Substitutions in an antibody Fv designed against a carrier domain-containing protein

The target is a carrier domain-containing protein, modelled with this sequence: MSENRKKYDDAFIEVLEIEPEDLNEKLEYSSIETWDSVGHMALIAELEDVFEVSLEMDDVIDFGSYHTGLKTMEKYGVAF

The starting Fv, with its heavy and light chains each numbered sequentially, is: VH: QVQLVQSGAEVKKPGASVKVSCKASGYNFGGYLINWVRQAPRQGLEWMGMIAPFLGLTRYAQKFKDRVTMTRDTSTSTVYMELSSLRSEDTAVYYCARVPVTDDGSRYMDYWGQGTLVTVSS VL: DIVMTQTPLSLSVTPGQPASISCRSSESLLSDKGINALYWYLHKPGQPPQLLIYLVSNRFSGVPDRFSGSGSGTDFTLKISRVEAEDVGVYYCMQSVDYPFTFGGGTKVEIK

This is the structural model for those sequences.
């Protein structure tokens, strides 16, 4: 697991208050109670801070799952 | 069963503002975007902007950026479009339309409101 | 802004005959996610616009199979294999690859 992947995973675990086992392809916006609109914006803010990036509106909107988010961060130069 | 019901027709004088409402029902309001599109007499369709009601995010066409504000009230599943400093050229039918959020980033409008005629005359 | 040019501006069609509408864009509509972000709408008299085709070729729910879309890049076509009286209206293409989203100027379809 890369250092960047660990940072990504830790952001999800911390912000959404979940366990490492919950980090899978089924983890999507609204699939758990903590990933609501408030949780979403907190998650984006944490990822922006950790990776020192600023996501455009369409990328924030389209950040719909754990797996999709990896691809979004790669767009901003984060290598996993 | 998806329904977007807009507020009624408005007659305004130049320089006034208008606020059009769009009440959504029959679907999960928090899972969709809303576009605003207008059509002036004998003209085509013109995109004005978009709101992501679940995130409170907006994007406006540059042409309208100084005069348009889009807001939402999540408790009533309603979005609003306010256009200020009205001119006769703003006479048009104004539509709200629902936009699914999908993995491919598409932004098509699957269901439309009935339209709101705004007439600007001196 | 991406300019969308539709041809023809109008069509007068005998019922049961085919119709073809062209939409050309000033820039490629291929998005960074690998899709051509091109859509077709029909604006019938007295009704709001309705979605016909999304992402070039996908028919929206309830749209008859006589409607088909094709194309890529900058050149797109909507075809109606057999025009019916209920198909009367103005057809618009739209792009969503870049802001602002822009429509073609419209193609009016009438029955002879």
């Amino acid at each position: 697991m890369s250092e960047n992947r660990k940072k990504y995973d830790d952001a999800f675990i911390e912000v959404l208050e979940i366990e490492p086992e919950d980090l899978n392809e089924k983890l999507e916006y609204s699939s758990i109670e903590t990933w609501d609109s408030v949780g979403h914006m907190a998650l984006i803010a944490e990822l922006e801070d950790v990776f020192e990036v600023s996501l455009e509106m369409d990328d924030v909107i389209d950040f719909g799952s754990y797996h999709t988010g990896l691809k979004t961060m790669e767009k901003y130069g984060v290598a996993f | 069963q998806v329904q977007l019901v807009q507020s009624g027709a408005e007659v305004k004088k130049p320089g006034a503002s208008v606020k059009v409402s769009c009440k959504a029902s029959g679907y999960n309001f928090g899972g969709y975007l809303i576009n605003w599109v207008r059509q002036a007499p004998r003209q085509g369709l013109e995109w004005m902007g978009m709101i992501a009601p679940f995130l409170g995010l907006t994007r406006y066409a540059q042409k309208f950026k100084d005069r348009v504000t889009m807001t939402r009230d999540t408790s009533t599943s309603t979005v609003y479009m306010e256009l200020s400093s009205l001119r006769s050229e703003d006479t048009a039918v104004y539509y709200c339309a629902r936009v699914p959020v999908t993995d491919d980033g598409s932004r098509y409008m699957d269901y439309w409101g009935q339209g709101t005629l705004v007439t600007v005359s001196s | 802004d991406i300019v969308m040019t539709q041809t023809p501006l109008s069509l007068s069609v005998t019922p049961g005959q085919p119709a073809s509408i062209s939409c050309r864009s000033s820039e490629s509509l291929l998005s960074d996610k690998g899709i051509n972000a091109l859509y077709w709408y029909l604006h019938k008299p007295g009704q709001p616009p309705q979605l016909l085709i999304y992402l070039v070729s996908n028919r929206f729910s309830g749209v008859p199979d006589r409607f088909s879309g094709s194309g890529s890049g900058t050149d797109f076509t909507l075809k109606i294999s057999r025009v019916e009286a209920e198909d009367v209206g103005v057809y618009y293409c739209m792009q969503s690859v870049d802001y602002p989203f822009t429509f073609g100027g419209g193609t009016k379809v009438e029955i002879k």

All structures and outcomes described here are computational predictions of the interface, not measurements.

1. Heavy L55Y/R107H is strongly disfavored by the calculation, so the starting design remains the running best. There, heavy Leu55 in CDR-H2 rests against target His40, Met41 and Ile61, while heavy Arg107 in CDR-H3 forms salt bridges with target Asp58 and Asp62. The variant cannot be placed reliably on the target. Tyrosine may crowd the first site, and a short, mostly neutral histidine may fail at the second.

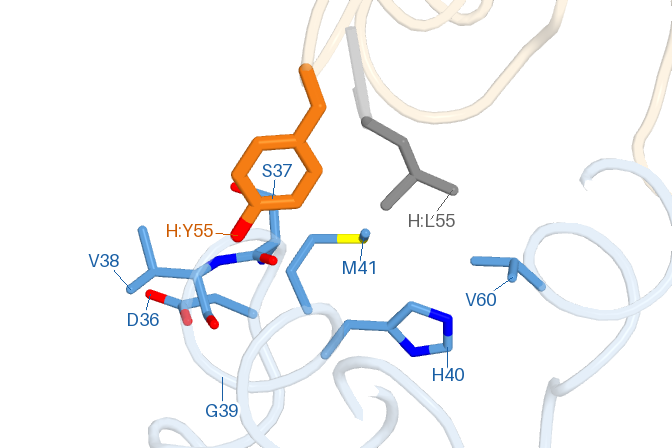
Heavy L55Y overlaid on the earlier pose near target Ser37, His40 and Met41, with the old side chain gray, the new one orange and target residues blue. The close-ups each come from a single predicted structure, whose polar contacts are dashed; the text goes by what most predictions agree on, which may be fewer bonds.

2. With heavy F54W and light Y99K, the modelled interface improves greatly, and both are carried forward. In CDR-H2, heavy Phe54 only grazes target Tyr29, Ser37 and Ile61, whereas the larger tryptophan packs against Tyr29 and Ile61. In CDR-L3, light Lys99 replaces the tyrosine's hydrogen bond and packing at target Asp58 with a salt bridge. Heavy Leu57 also gains contact with target Met41. The benefit could come from fuller packing, charge pairing or both.

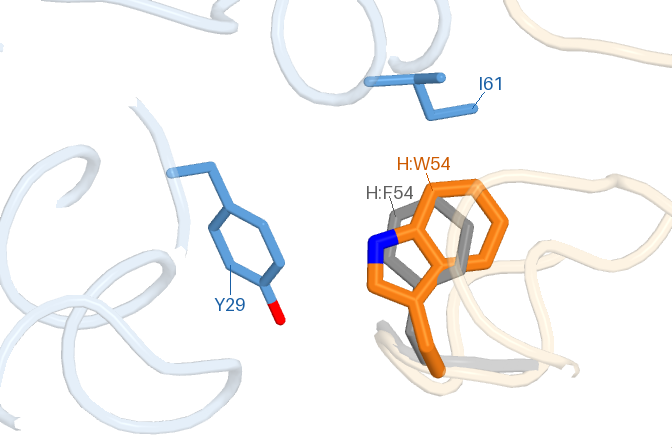
Heavy F54W beside target Tyr29 and Ile61.

3. Heavy G30D is favored by the calculation and joins the running best. Glycine at this CDR-H1 position has no stable contact with the target, but aspartate lies against target Tyr29 and hydrogen-bonds to it. Heavy Trp54 gives up its own packing on Tyr29 and gains a backbone hydrogen bond with target Ser37. The added polar contacts probably outweigh that loss.

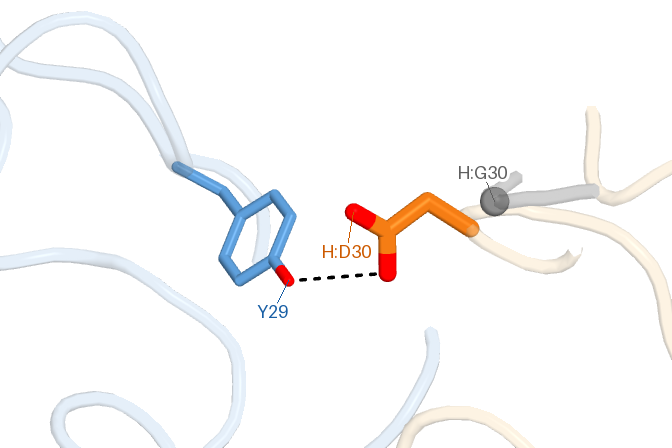
Heavy G30D with target Tyr29.

4. Heavy V101I makes the modelled interaction weaker and is not kept. Both side chains at this CDR-H3 position contact target Ile61, but in the variant heavy Asp30 loses its hydrogen bond and packing with target Tyr29. The extra bulk may shift the fit enough to disturb another loop.

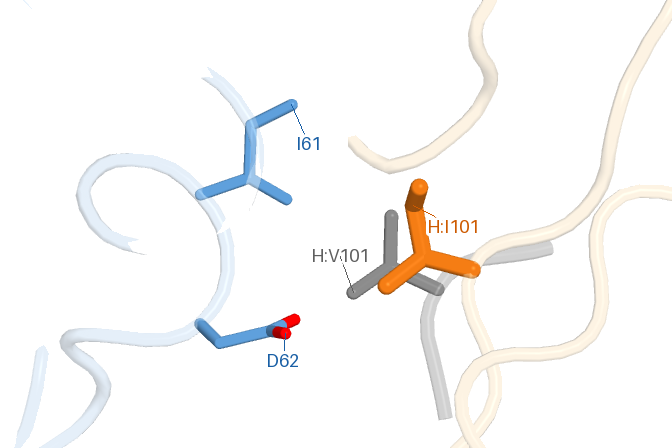
Heavy V101I near target Ile61 and Asp62.

5. With heavy D30N, the modelled interface deteriorates, so aspartate stays. Asparagine is almost the same size, yet it only brushes target Tyr29 and Ser30, and the hydrogen bond and packing with Tyr29 disappear. Its neutral amide is plausibly a poorer partner for the tyrosine than the carboxylate is.

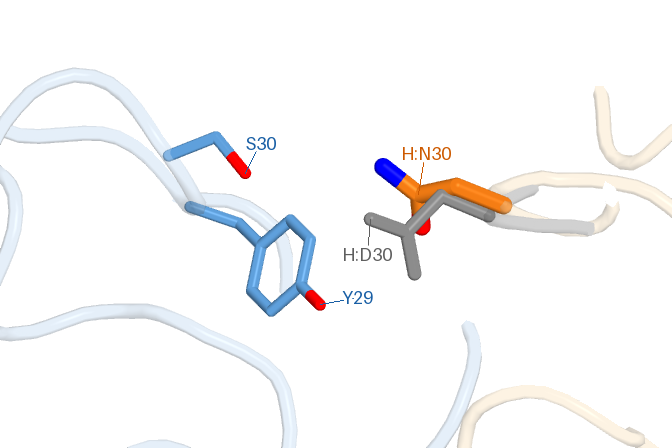
Heavy D30N beside target Tyr29 and Ser30.

6. Heavy L57N/R107H is strongly disfavored by the calculation and is set aside. In the running best, heavy Leu57 in CDR-H2 covers a nonpolar patch of target Met41, Met57 and Val60. No dependable binding geometry emerges for the variant. Polar asparagine probably suits that patch poorly, and histidine is unlikely to sustain the arginine's salt bridges.

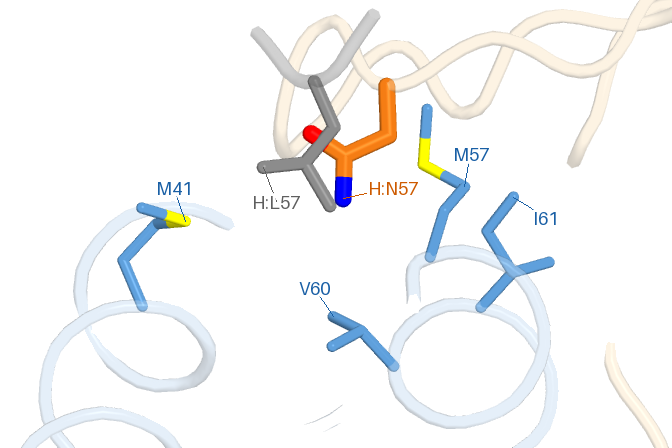
Heavy L57N with target Met41, Met57, Val60 and Ile61.

7. Under heavy L57D/R107E, the modelled interface deteriorates sharply, and the running best stands. The variant's placement is again uncertain. Aspartate would bring a charge into the leucine's nonpolar patch, and glutamate would face target Asp58 and Asp62 with a like charge. Either could account for the result.

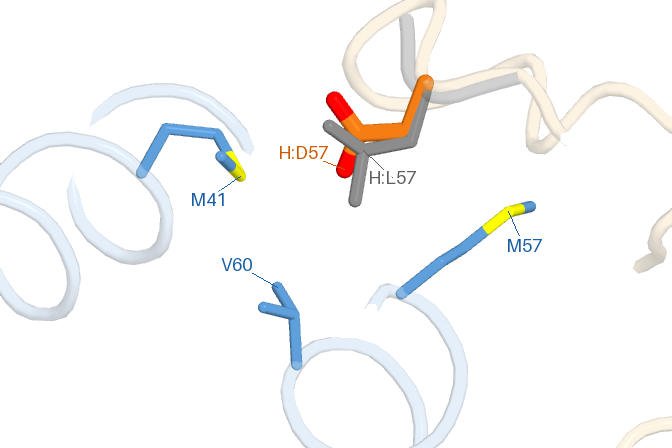
Heavy L57D overlaid on the earlier pose, with target Met41, Met57 and Val60.

8. Heavy T58I with light F101H makes the modelled interaction stronger, and both substitutions enter the running best. Heavy position 58 in CDR-H2 only skims target Met57, whether threonine or isoleucine. Light position 101 in CDR-L3 has no persistent target contact before or after, and heavy Trp54 loses its packing against target Ile61. These contacts do not explain the gain.

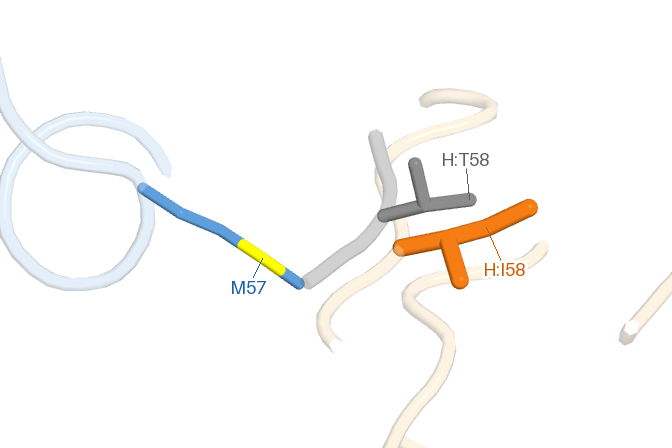
Heavy T58I near target Met57.

9. Heavy D30V/R59L leaves the modelled interaction about the same and is not carried forward. Valine keeps the packing against target Tyr29 without the hydrogen bond, and leucine in CDR-H2 contacts target Met57 as arginine does. Nearby contacts are exchanged: heavy Trp54 trades target Ser37 for Ile61, heavy Leu55 trades Met41 for Tyr29, and heavy Val101 trades Ile61 for Asp62. The gains and losses appear to balance.

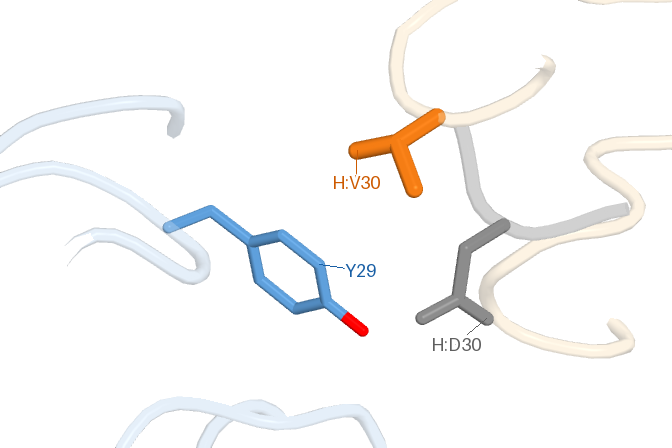
Heavy D30V with target Tyr29.

10. Heavy L55V is disfavored by the calculation, so leucine is retained. In the running best it spans target Ser37, His40, Met41 and Ile61, while valine reaches only Ser37 and Met41. Heavy Trp54 regains contact with Ile61, but this apparently does not make up for the shorter side chain.

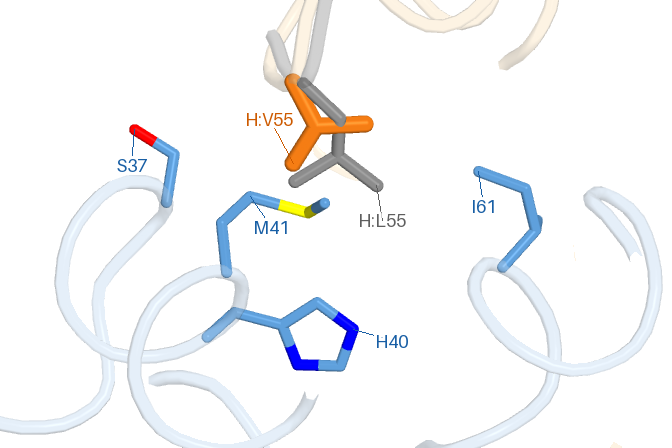
Heavy L55V among target Ser37, His40, Met41 and Ile61.

11. With heavy L33E/W54Y, the modelled interaction gets much weaker, and neither substitution is kept. In the running best, heavy Leu33 in CDR-H1 sits against target Ile61, and heavy Trp54 has its backbone hydrogen bond with target Ser37. The variant's contacts cannot be assigned with confidence. Burying glutamate beside isoleucine would probably be costly, though the smaller ring at position 54 may also contribute.

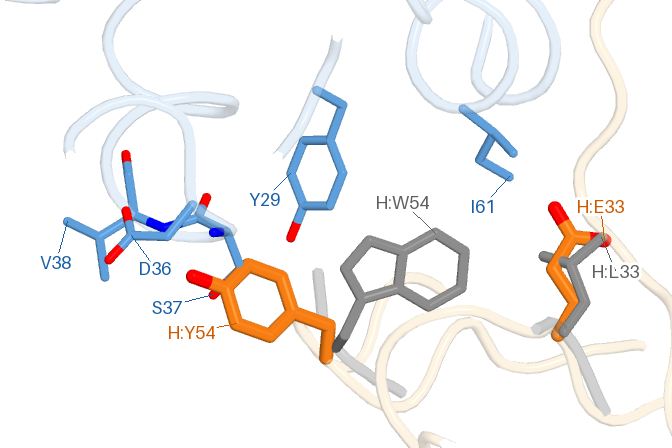
Heavy L33E/W54Y overlaid on the earlier pose, with target Tyr29, Ser37 and Ile61.

12. Heavy L33F causes the modelled interface to deteriorate greatly and is dropped. Phenylalanine keeps the contact with target Ile61 and adds Met57, and heavy Arg59 gains a salt bridge with target Glu56. However, heavy Asp30 loses its hold on target Tyr29, and heavy Ala52 loses Ile61 as heavy Trp54 gains it. The ring seems too bulky to fit without displacing its neighbors, so new contacts need not mean a better interface.

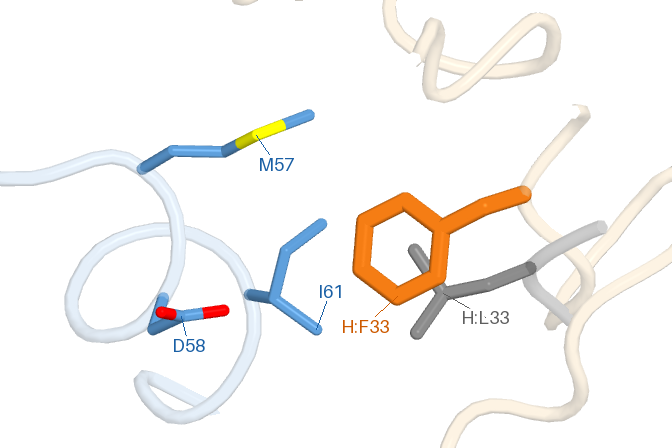
Heavy L33F beside target Met57, Asp58 and Ile61.

13. Heavy L33Y/L55M is strongly disfavored by the calculation, leaving the running best unchanged. Both original leucines contact target Ile61, and the variant has no trustworthy placement. Tyrosine may crowd position 33 as phenylalanine appears to, but the effect of the more flexible methionine cannot be separated from it.

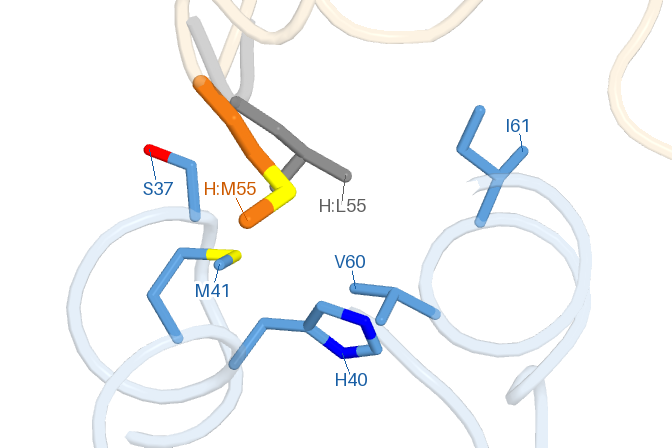
Heavy L55M overlaid on the earlier pose, with target Ser37, His40, Met41 and Ile61.

14. Heavy W54V/R107F makes the modelled interaction far weaker and is discarded. How the variant would sit on the target is unclear. Valine removes the broad ring near target Ser37, and phenylalanine cannot form salt bridges with target Asp58 and Asp62, so both shape and charge may suffer.

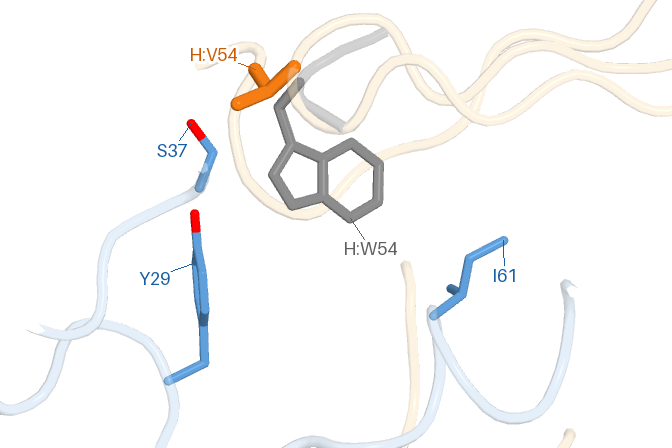
Heavy W54V overlaid on the earlier pose, with target Tyr29, Ser37 and Ile61.

15. With heavy L57I and light D32A, the modelled interface deteriorates severely, and neither is adopted. Isoleucine keeps target Met57 and Val60 but contacts Ile61 in place of Met41. Alanine removes the CDR-L1 salt bridge with target Lys75. The hydrogen bonds of heavy Asp30 and Trp54 also vanish, as does the contact of heavy Leu55 with target Met41. Altered branching, the lost charge or both may be responsible.

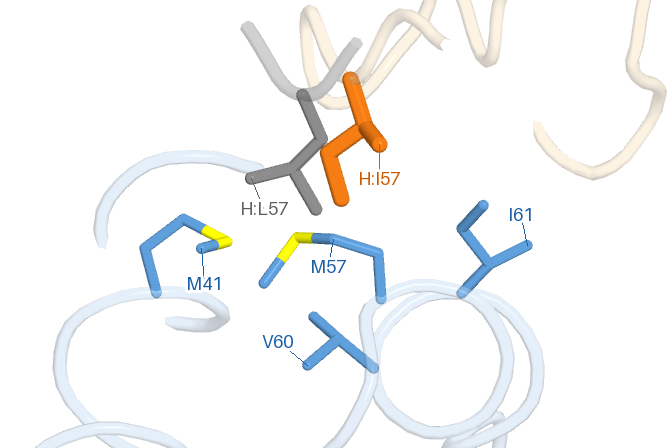
Heavy L57I with target Met41, Met57, Val60 and Ile61.

16. Heavy D30F/R107F is strongly disfavored by the calculation, and the running best is retained. The prediction does not settle on a reliable complex. Phenylalanine side chains can supply neither the hydrogen bond to target Tyr29 nor the salt bridges to target Asp58 and Asp62. Since valine is tolerated at heavy position 30 in trial 9, losing the arginine is the likelier cause, although bulk at position 30 may matter too.

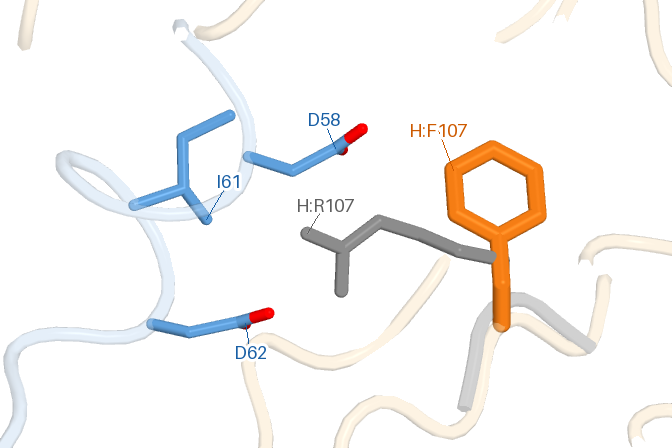
Heavy R107F overlaid on the earlier pose, with target Asp58, Ile61 and Asp62.

17. Light K33Y is roughly neutral in the calculation, so lysine stays. At this CDR-L1 position, a salt bridge with target Asp62 gives way to a hydrogen bond and packing against the same residue. These seem to compensate, perhaps because heavy Arg107 still pairs with the aspartate's charge.

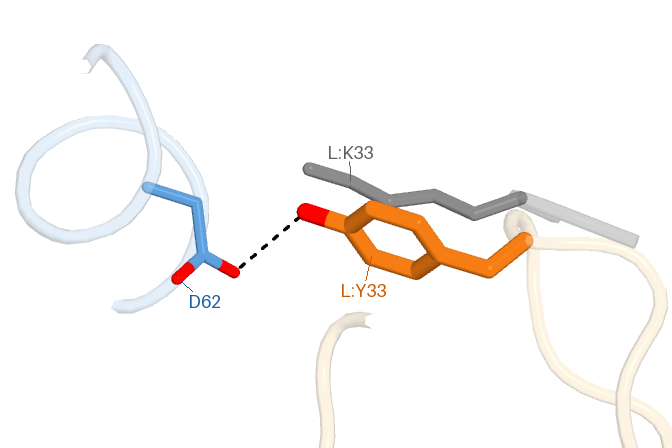
Light K33Y beside target Asp62.

18. Heavy V101M with light D32Q makes the modelled interaction much weaker, and the pair is not kept. Methionine still contacts target Ile61, while glutamine replaces the salt bridge to target Lys75 with a hydrogen bond. Light Lys33 also loses its salt bridge with target Asp62, and heavy Asp30 its packing against target Tyr29. Added bulk, as in trial 4, and poorer charge pairing are both plausible causes.

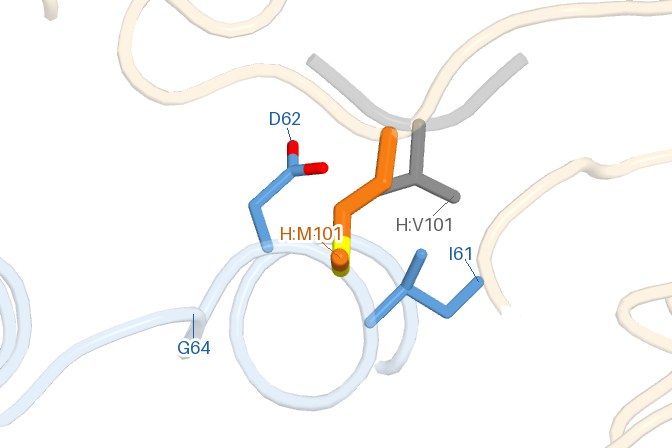
Heavy V101M near target Ile61, Asp62 and Gly64.

The best design overall is that of trial 8, which the calculation strongly favors over the start. It carries heavy G30D/F54W/T58I and light Y99K/F101H, and its interface is predicted with confidence. Its sequence is: VH: QVQLVQSGAEVKKPGASVKVSCKASGYNFDGYLINWVRQAPRQGLEWMGMIAPWLGLIRYAQKFKDRVTMTRDTSTSTVYMELSSLRSEDTAVYYCARVPVTDDGSRYMDYWGQGTLVTVSS VL: DIVMTQTPLSLSVTPGQPASISCRSSESLLSDKGINALYWYLHKPGQPPQLLIYLVSNRFSGVPDRFSGSGSGTDFTLKISRVEAEDVGVYYCMQSVDKPHTFGGGTKVEIK

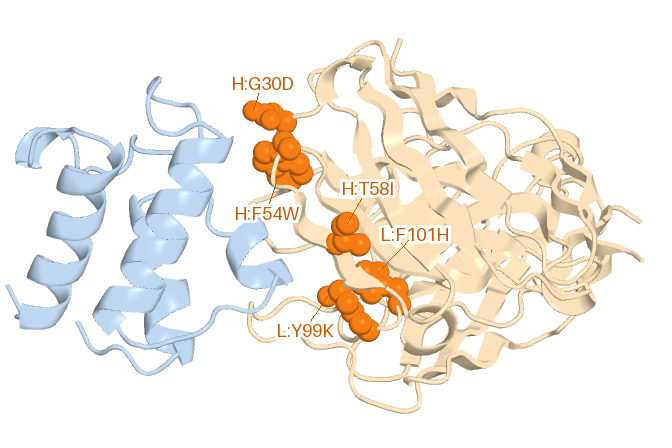
The whole final complex, with the target pale blue, the binder pale orange and side chains that differ from the start as orange spheres.

Against this target, the predictions favor closely fitted nonpolar side chains over the helical surface formed by target Met41, Met57, Val60 and Ile61. Heavy Leu33, Ala52, Leu55 and Val101 surround Ile61, while heavy Met50, Leu57 and Arg59 cover Met57. Size appears to matter in both directions, since heavy L33F, V101I and L55V are each disfavored alone.

Around this core, the predictions favor complementary charges: heavy Arg107 facing target Asp58 and Asp62, light Lys99 facing Asp58, and light Asp32 facing Lys75. Light position 33 can engage target Asp62 with lysine or tyrosine. Heavy position 30 does best with a side chain that holds target Tyr29, such as aspartate, and heavy Trp54 adds a backbone hydrogen bond with target Ser37. Heavy Trp54 and light Lys99 are supported only as a pair, as are heavy Ile58 and light His101.

The predictions argue against aromatic bulk at heavy position 33, polar or acidic replacements for the core leucines, and removing the charge of heavy Arg107 or light Asp32. Much of this caution rests on paired substitutions, but every variant lacking heavy Arg107 is strongly disfavored.